# Designing a nanobody against a STAS domain-containing protein

The target is a STAS domain-containing protein from Desulfobacterales.

Target sequence: MDTEIVKNEKDGFALLSIIGSFSIYEATRLRDEFIRCFDAHKGLILDLGEVSECDTAGVQLLCSARRTAQNEGKGFAIEKPSKSVINAVTSIGLDSGEVLEIQRLSREALFATPPEG

Starting nanobody, numbered sequentially along the chain: EVQLVESGGGVVQPGGSLRLSCAASGSTSNIRAMAWYRQAPGKQRELVALILSGGTTNSADSVKGRFTISRVNAKDTVYLQMNSLRPEDTALYYCYMLRRVGGELTKYWGQGTLVTVSS

A model of the two together, with the target as the first chain:
């Protein structure tokens, strides 16, 4: 399986657009890239809208990235999680604060009620 | 076989504008992303702007507010509108396409079009 990582910068944050697999097979490559981004920037934004596959290792990577950001006083955000990402986060069902925070951010992006009307 | 052909490069004065276009020929189903990259002499190739299949666009901070990527939905053509050009924008600009073919992501690169910004 293939994963493409397109790097950009946004307001001092690293912005990674991840396309394809976000899974065990790519875990080392993704983790290494996240570490490089945290080292060089004030935070990390992940655009996961084009993630076609996500498994338990993918969810663990998200949890690990959030933990790293918290420990280093850096920002972390997930934008536009695909159905694959949401399904994986939801079906793992972990109750830790890190997983619940990622679940809430992902679900808020998809299920937010419009302010008026 | 997909081939990408860039056009629209040239010589322009600082503050000027150029519009680059990239036309794809061949099979263009399942496009996941299109982008513009650039490479100045002696530097590494860098992302300029990205457009994802869902329509999301992102630009490098160095060109934010000056360059705009767009795609014509009915055609496999991507554009880069370059405004307020600066000498540091001088580079070879490459079109990039990412497609899913048979369950695999496949990358396509154009030959490049030269942009020179000189006073």
């Amino acid at each position: 399986m293939d994963t493409e990582i397109v790097k950009n910068e946004k307001d001092g944050f690293a912005l990674l657009s991840i396309i394809g697999s976000f899974s065990i097979y790519e875990a080392t490559r993704l983790r290494d890239e996240f570490i490089r981004c945290f080292d060089a920037h004030k935070g990390l934004i992940l655009d996961l809208g084009e993630v076609s596959e996500c498994d338990t290792a993918g969810v663990q990577l998200l949890c690990s990235a959030r933990r790293t950001a918290q420990n280093e006083g850096k920002g972390f955000a997930i934008e536009k999680p695909s159905k694959s990402v949401i399904n994986a986060v939801t079906s793992i069902g972990l109750d830790s604060g890190e997983v619940l925070e990622i679940q809430r951010l992902s679900r808020e992006a998809l299920f937010a009620t419009p302010p008026e009307g | 076989e997909v081939q990408l052909v860039e056009s629209g490069g040239g010589v322009v004065q600082p503050g000027g504008s150029l519009r680059l276009s990239c036309a794809a020929s061949g099979s263009t189903s399942n496009i996941r992303a299109m982008a513009w990259y650039r490479q100045a002499p002696g530097k590494q190739r860098e992302l300029v702007a990205l457009i994802l299949s869902g329509g999301t666009t992102n630009s490098a901070d160095s060109v934010k507010g000056r360059f705009t990527i767009s795609r014509v939905n009915a055609k496999d053509t991507v554009y880069l509108q370059m405004n307020s050009l600066r000498p540091e924008d001088t580079a070879l600009y490459y079109c990039y396409m990412l497609r899913r073919v048979g369950g695999e992501l496949t990358k396509y690169w154009g030959q490049g079009t030269l942009v020179t910004v000189s006073s």

Every structure and outcome here is a computer prediction, not a laboratory measurement.

## The loops facing target I19 and E50

What does A33L do in the binder's CDR1, where alanine only grazes target I19? Predicted binding is far weaker, and the edit is dropped. The model cannot place the variant reliably, perhaps because leucine needs more room than this spot offers.

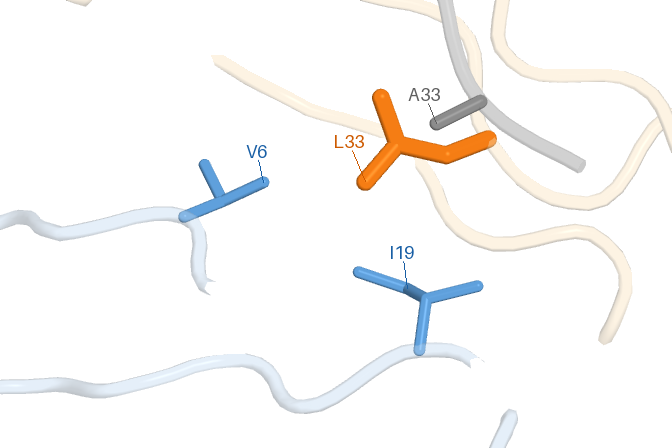
A33L near target V6 and I19, with the old side chain gray, the new one orange and target residues blue. Throughout, dashed lines are the polar contacts of just the one model drawn; the text goes by what most predictions agree on, which may be fewer bonds.

In CDR2, S53 hydrogen-bonds to target E50, so how does S53T compare? It is inferior by the score and is discarded. Threonine keeps a hydroxyl, yet the binding arrangement becomes uncertain, and the contacts do not say why.

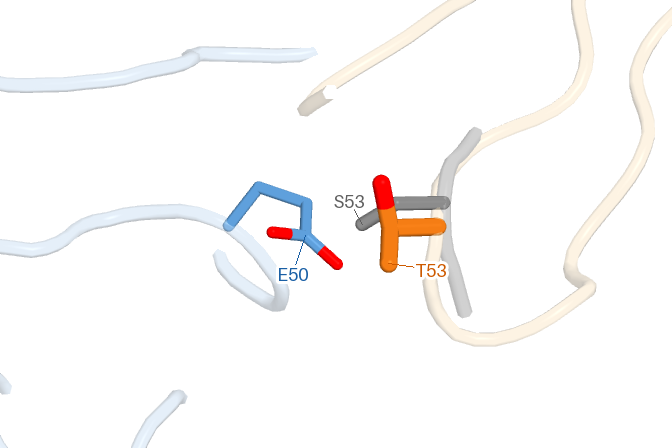
S53T beside target E50.

L105 in CDR3 rests against target D2, T3 and I19. What follows from L105E? Predicted affinity decreases sharply, so leucine stays. No dependable complex emerges, probably because glutamate replaces a nonpolar contact with a negative charge near acidic target residues.

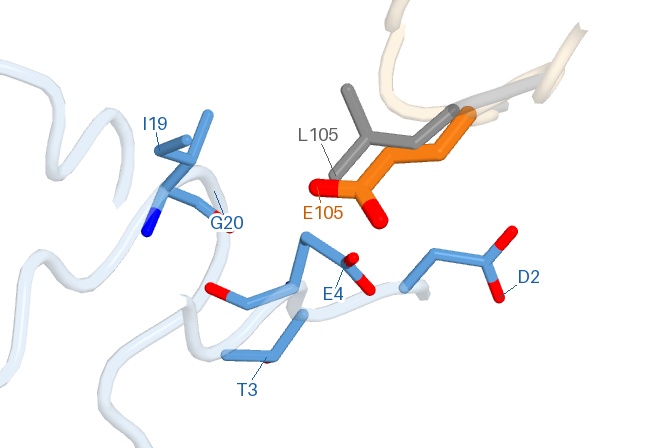
L105E, overlaid on the earlier pose, with target D2, T3, E4, I19 and G20.

Binder R32 lies against target I19 and forms a salt bridge with E50, while binder L50 contacts target V6. How does R32K+L50Y fare? The pair is far inferior by the score and is set aside. Its placement is uncertain, and this variant alone cannot divide the blame between the two edits.

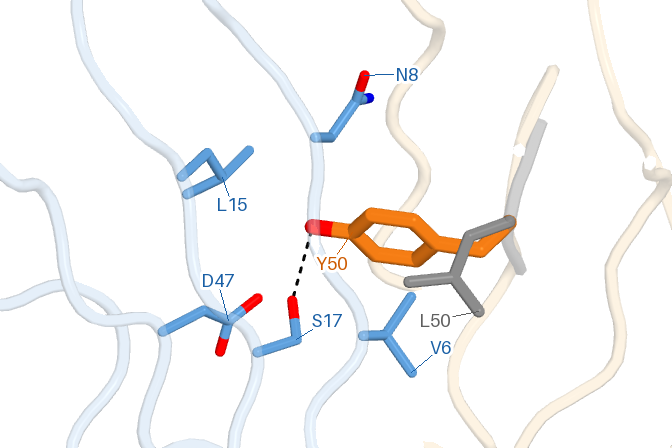
L50Y among target V6, N8, L15, S17 and D47.

## CDR3 and the neighbouring loops

G103 in CDR3 has no lasting contact with the target. What happens with G103R? Predicted binding is stronger, and this variant becomes the working design. Arginine forms a salt bridge with target E53, so a long, positive side chain seems to suit this acidic loop.

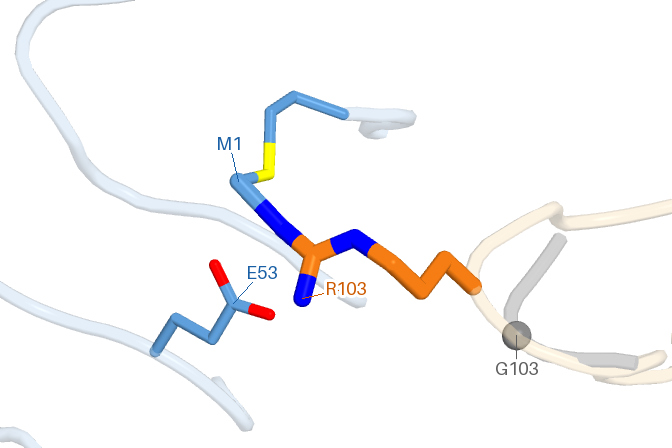
G103R with target M1 and E53.

What about N58L, at a CDR2 asparagine that leans on target L15? Predicted affinity decreases steeply, and N58 is retained. The model finds no convincing pose. Leucine might seem a natural partner for L15, but target N8 and S17 are also nearby and probably favor a polar group.

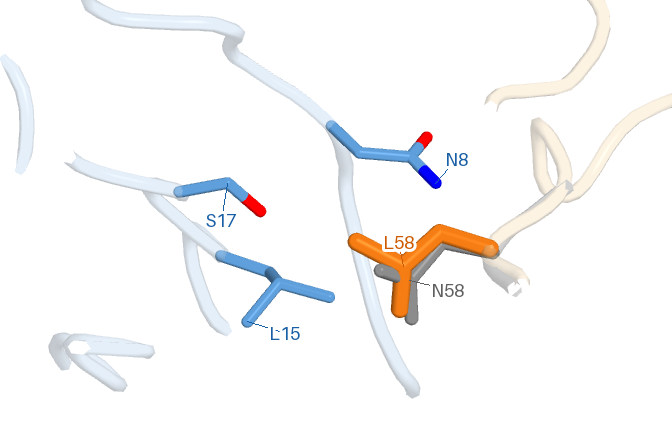
N58L, overlaid on the earlier pose, with target N8, L15 and S17.

How does R32G affect CDR1, where arginine touches target I19 and pairs with E50? By the score it is far inferior, so R32 remains. The complex is no longer well defined. Glycine removes the whole side chain, and losing its cover over I19 may matter as well as losing its charge.

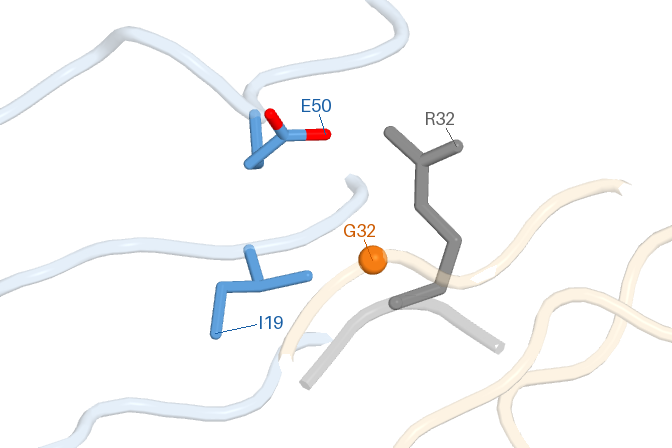
R32G with target I19 and E50.

Binder S53 hydrogen-bonds to target E50, and binder R103 pairs with target E53. Where does S53F+R103G leave the design? Predicted binding is about the same, and the working design stands. F53 only brushes target E50, and G103 only brushes target D2. The contacts do not explain why giving up two polar interactions costs so little, though one edit could be offsetting the other.

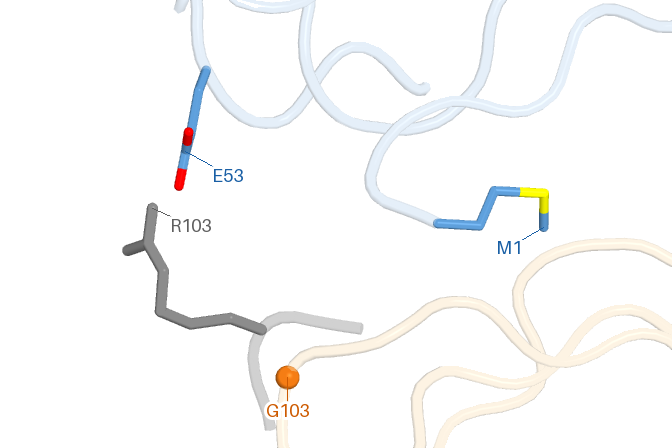
R103G with target M1 and E53.

E104 in CDR3 sits close to another negative residue, target D2. What is the effect of E104K? Predicted affinity increases, and the edit joins G103R in the working design. Lysine makes only glancing contact with D2, while binder R100 now rests on target M1. The gain likely reflects relief of charge repulsion, since no new salt bridge appears.

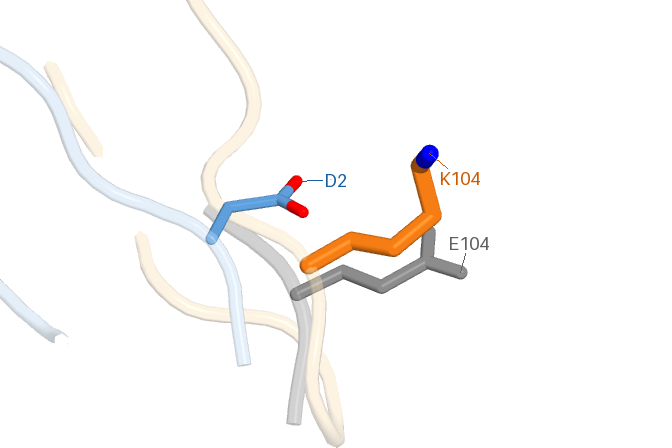
E104K beside target D2.

Binder R32 contacts target I19 and E50, and L98 in CDR3 lies against target E4 and I19. What comes of R32W+L98Y? Predicted binding is much weaker, and neither edit is kept. The variant has no trustworthy pose. Two aromatic rings may crowd the space around I19, but either could be responsible.

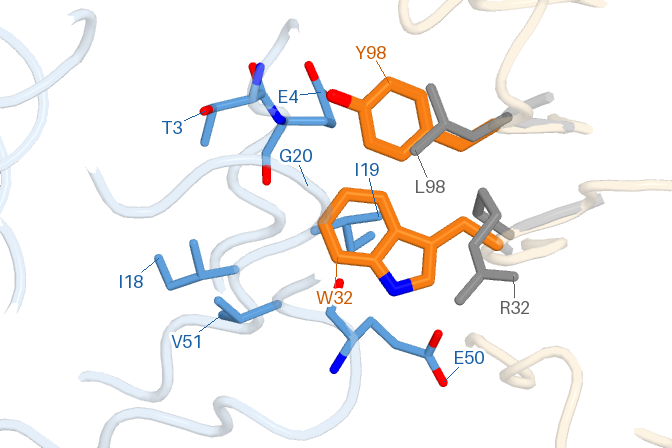
R32W+L98Y, overlaid on the earlier pose, with target T3, E4, I18, I19, G20, E50 and V51.

## Along CDR2

Does T57L matter, at a binder position with no consistent target contact? The score is essentially level, and T57 stays. Leucine makes no consistent contact either, which suggests that this side chain contributes little to the interface.

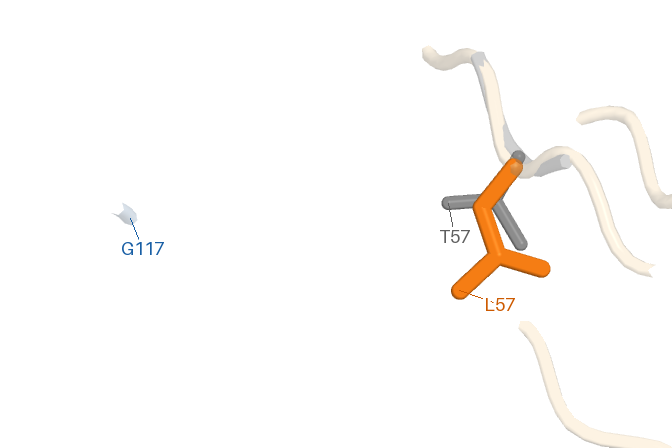
T57L with target G117.

Binder N58 still leans on target L15, so how does N58Q perform? It is superior by the score and enters the working design. Glutamine keeps the L15 contact and adds hydrogen bonds to target N8 and S17. Its extra methylene apparently brings the amide within reach of partners that leucine could not hydrogen-bond with.

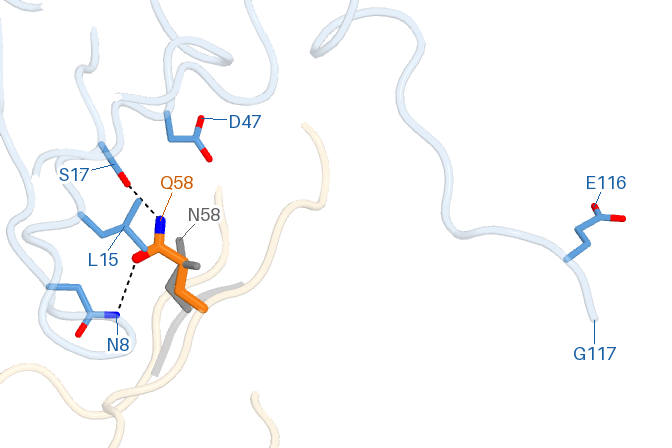
N58Q with target N8, L15, S17, D47, E116 and G117.

Binder G54 hydrogen-bonds through its backbone to target E50. What does G54D change? Predicted affinity decreases greatly, so glycine is kept. Aspartate forms a salt bridge with target K80 but also sits close to the negative E50. The binder shifts, R100 loses target M1, and R103 loses a backbone hydrogen bond with target D2. Repulsion, or the loss of glycine's flexibility, probably outweighs the new ion pair.

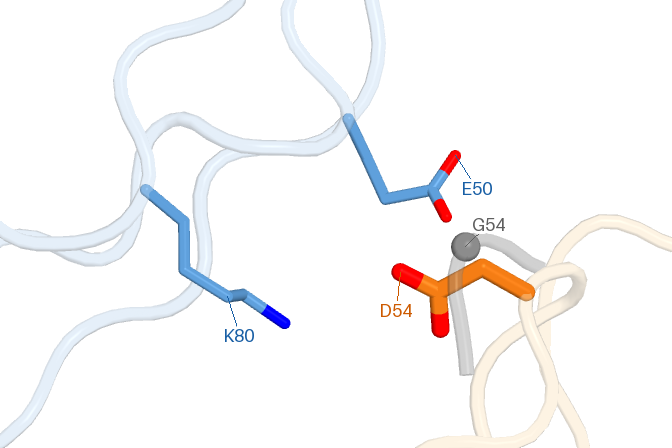
G54D with target E50 and K80.

## The target's strands and flanking loops

Binder L105 now contacts target D2, T3, E4 and I19, with a backbone hydrogen bond to D2. How does L105M compare? Predicted binding hardly changes, and leucine remains. Methionine keeps the hydrogen bond and the packing against D2 and I19, but not against T3 and E4, while binder R32 gains a hydrogen bond to the backbone of target E50. Given the glutamate result, nonpolar character seems more important here than exact shape.

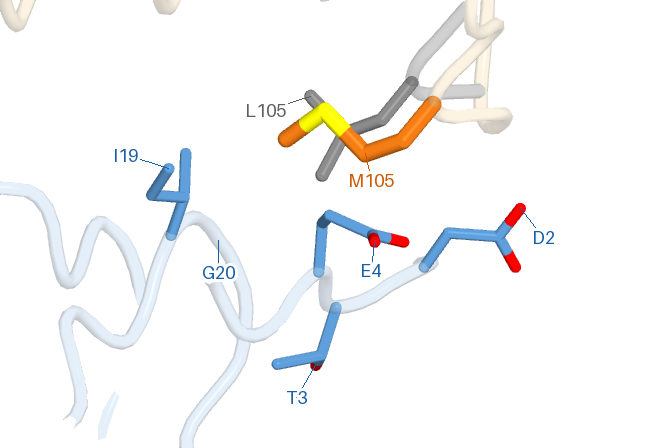
L105M with target D2, T3, E4, I19 and G20.

Binder L50 touches target V6, and binder S53 hydrogen-bonds to target E50. What results from L50F+S53D? This variant is far inferior by the score and is abandoned. The model cannot settle on a complex. A ring may fit poorly against V6, and aspartate may repel E50, but the two effects cannot be separated.

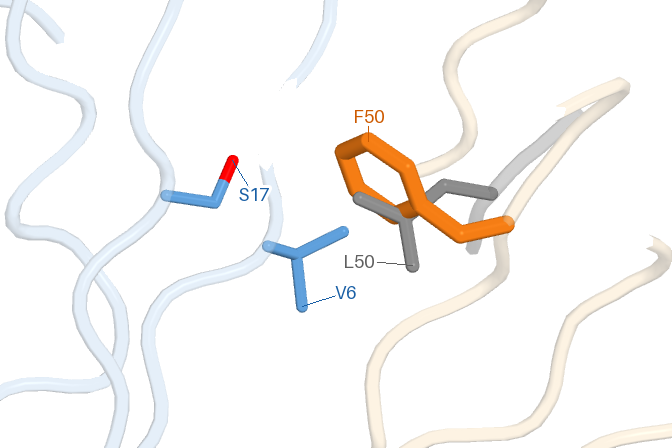
L50F with target V6 and S17.

What does R32K do alone, given arginine's packing on target I19 and salt bridge with E50? Predicted affinity is roughly unchanged, and R32 stays in the working design. Lysine keeps the I19 contact without the salt bridge, so a long side chain against I19 appears to matter more than the ion pair. This also points to L50Y as the likelier problem in R32K+L50Y, although that pair was made on an earlier design.

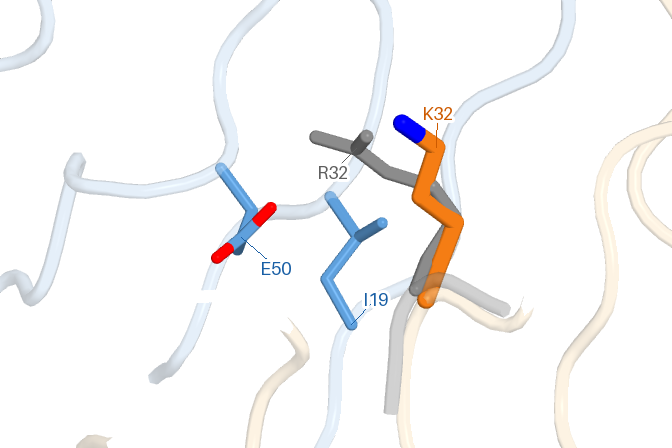
R32K with target I19 and E50.

T56 in CDR2 now only skims target D47 and K80, and T106 in CDR3 makes no persistent contact. How does T56S+T106I turn out? Predicted binding is stronger, and both edits are carried forward. S56 rests against target K80, I106 still has no persistent contact, and binder Y96 gains a hydrogen bond to target E4. Serine may let CDR2 sit closer, or isoleucine may steady CDR3, but neither edit is tested alone.

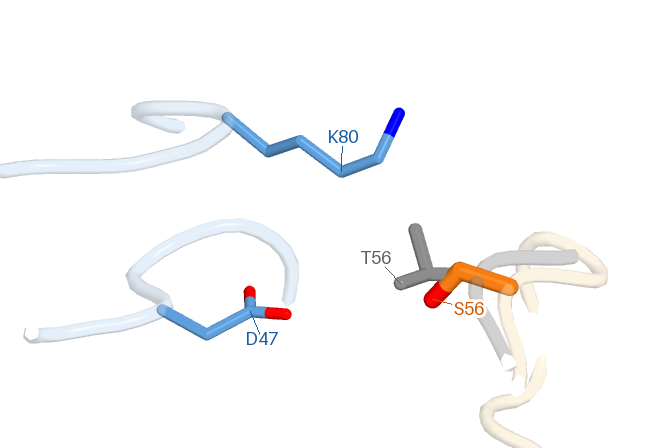
T56S with target D47 and K80.

Binder S53 hydrogen-bonds to target E50, and K107 in CDR3 forms a salt bridge with target E4. What is the result of S53F+K107N? Predicted affinity decreases markedly, and both edits are rejected. No reliable pose remains. Because F53 is tolerated alongside R103G, losing the E4 salt bridge is the likelier cause, though no variant isolates it.

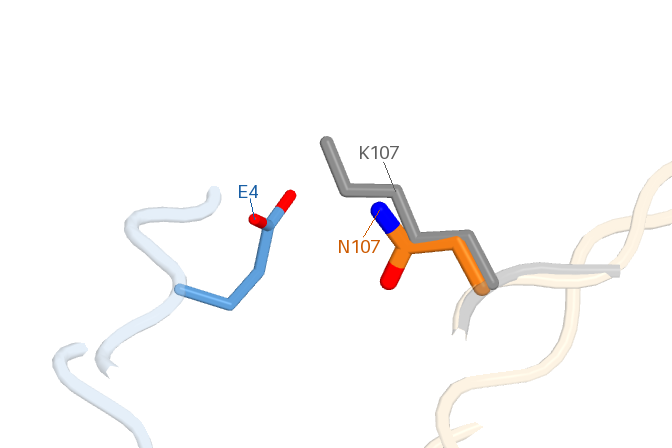
K107N, overlaid on the earlier pose, with target E4.

## The whole interface

The best design carries T56S+N58Q+G103R+E104K+T106I. It is far superior to the start by the score, and its interface is predicted with confidence.

Final sequence: EVQLVESGGGVVQPGGSLRLSCAASGSTSNIRAMAWYRQAPGKQRELVALILSGGSTQSADSVKGRFTISRVNAKDTVYLQMNSLRPEDTALYYCYMLRRVGRKLIKYWGQGTLVTVSS

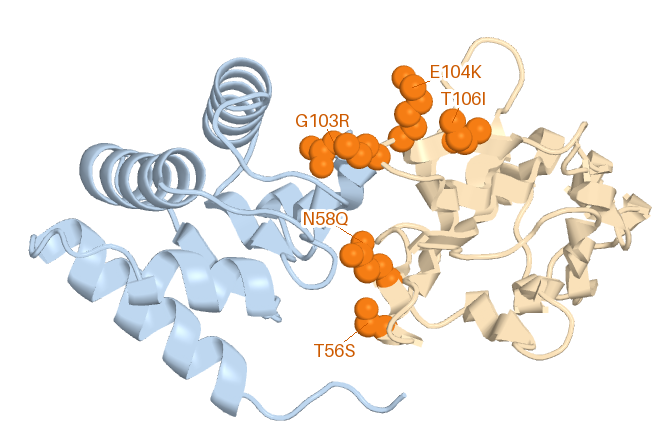
The final complex, with the target pale blue, the binder pale orange and side chains that differ from the start as orange spheres.

The predictions favor nonpolar packing on the target's strands. Target I19 is covered by binder L98, by leucine or methionine at 105, and by the long side chain of arginine or lysine at 32. Target V6 meets binder L47 and L50. Small alanine is preferred to leucine at binder 33, and aromatic rings at 32, 50 or 98 appear only in paired edits with much weaker predicted binding.

Around this patch, the predictions favor polar and positive side chains. Binder Q58 reaches target N8 and S17, binder Y96 and K107 engage target E4, and binder R103 pairs with target E53, while lysine is preferred to glutamate at 104. Near target E50 and K80, the favored CDR2 has S53, G54 and S56, although position 53 follows no simple size rule. The clearest things to avoid are removing the side chain at binder 32, replacing the amide at 58 with leucine, and placing a negative charge at 54, 104 or 105, close to the target's own acidic residues.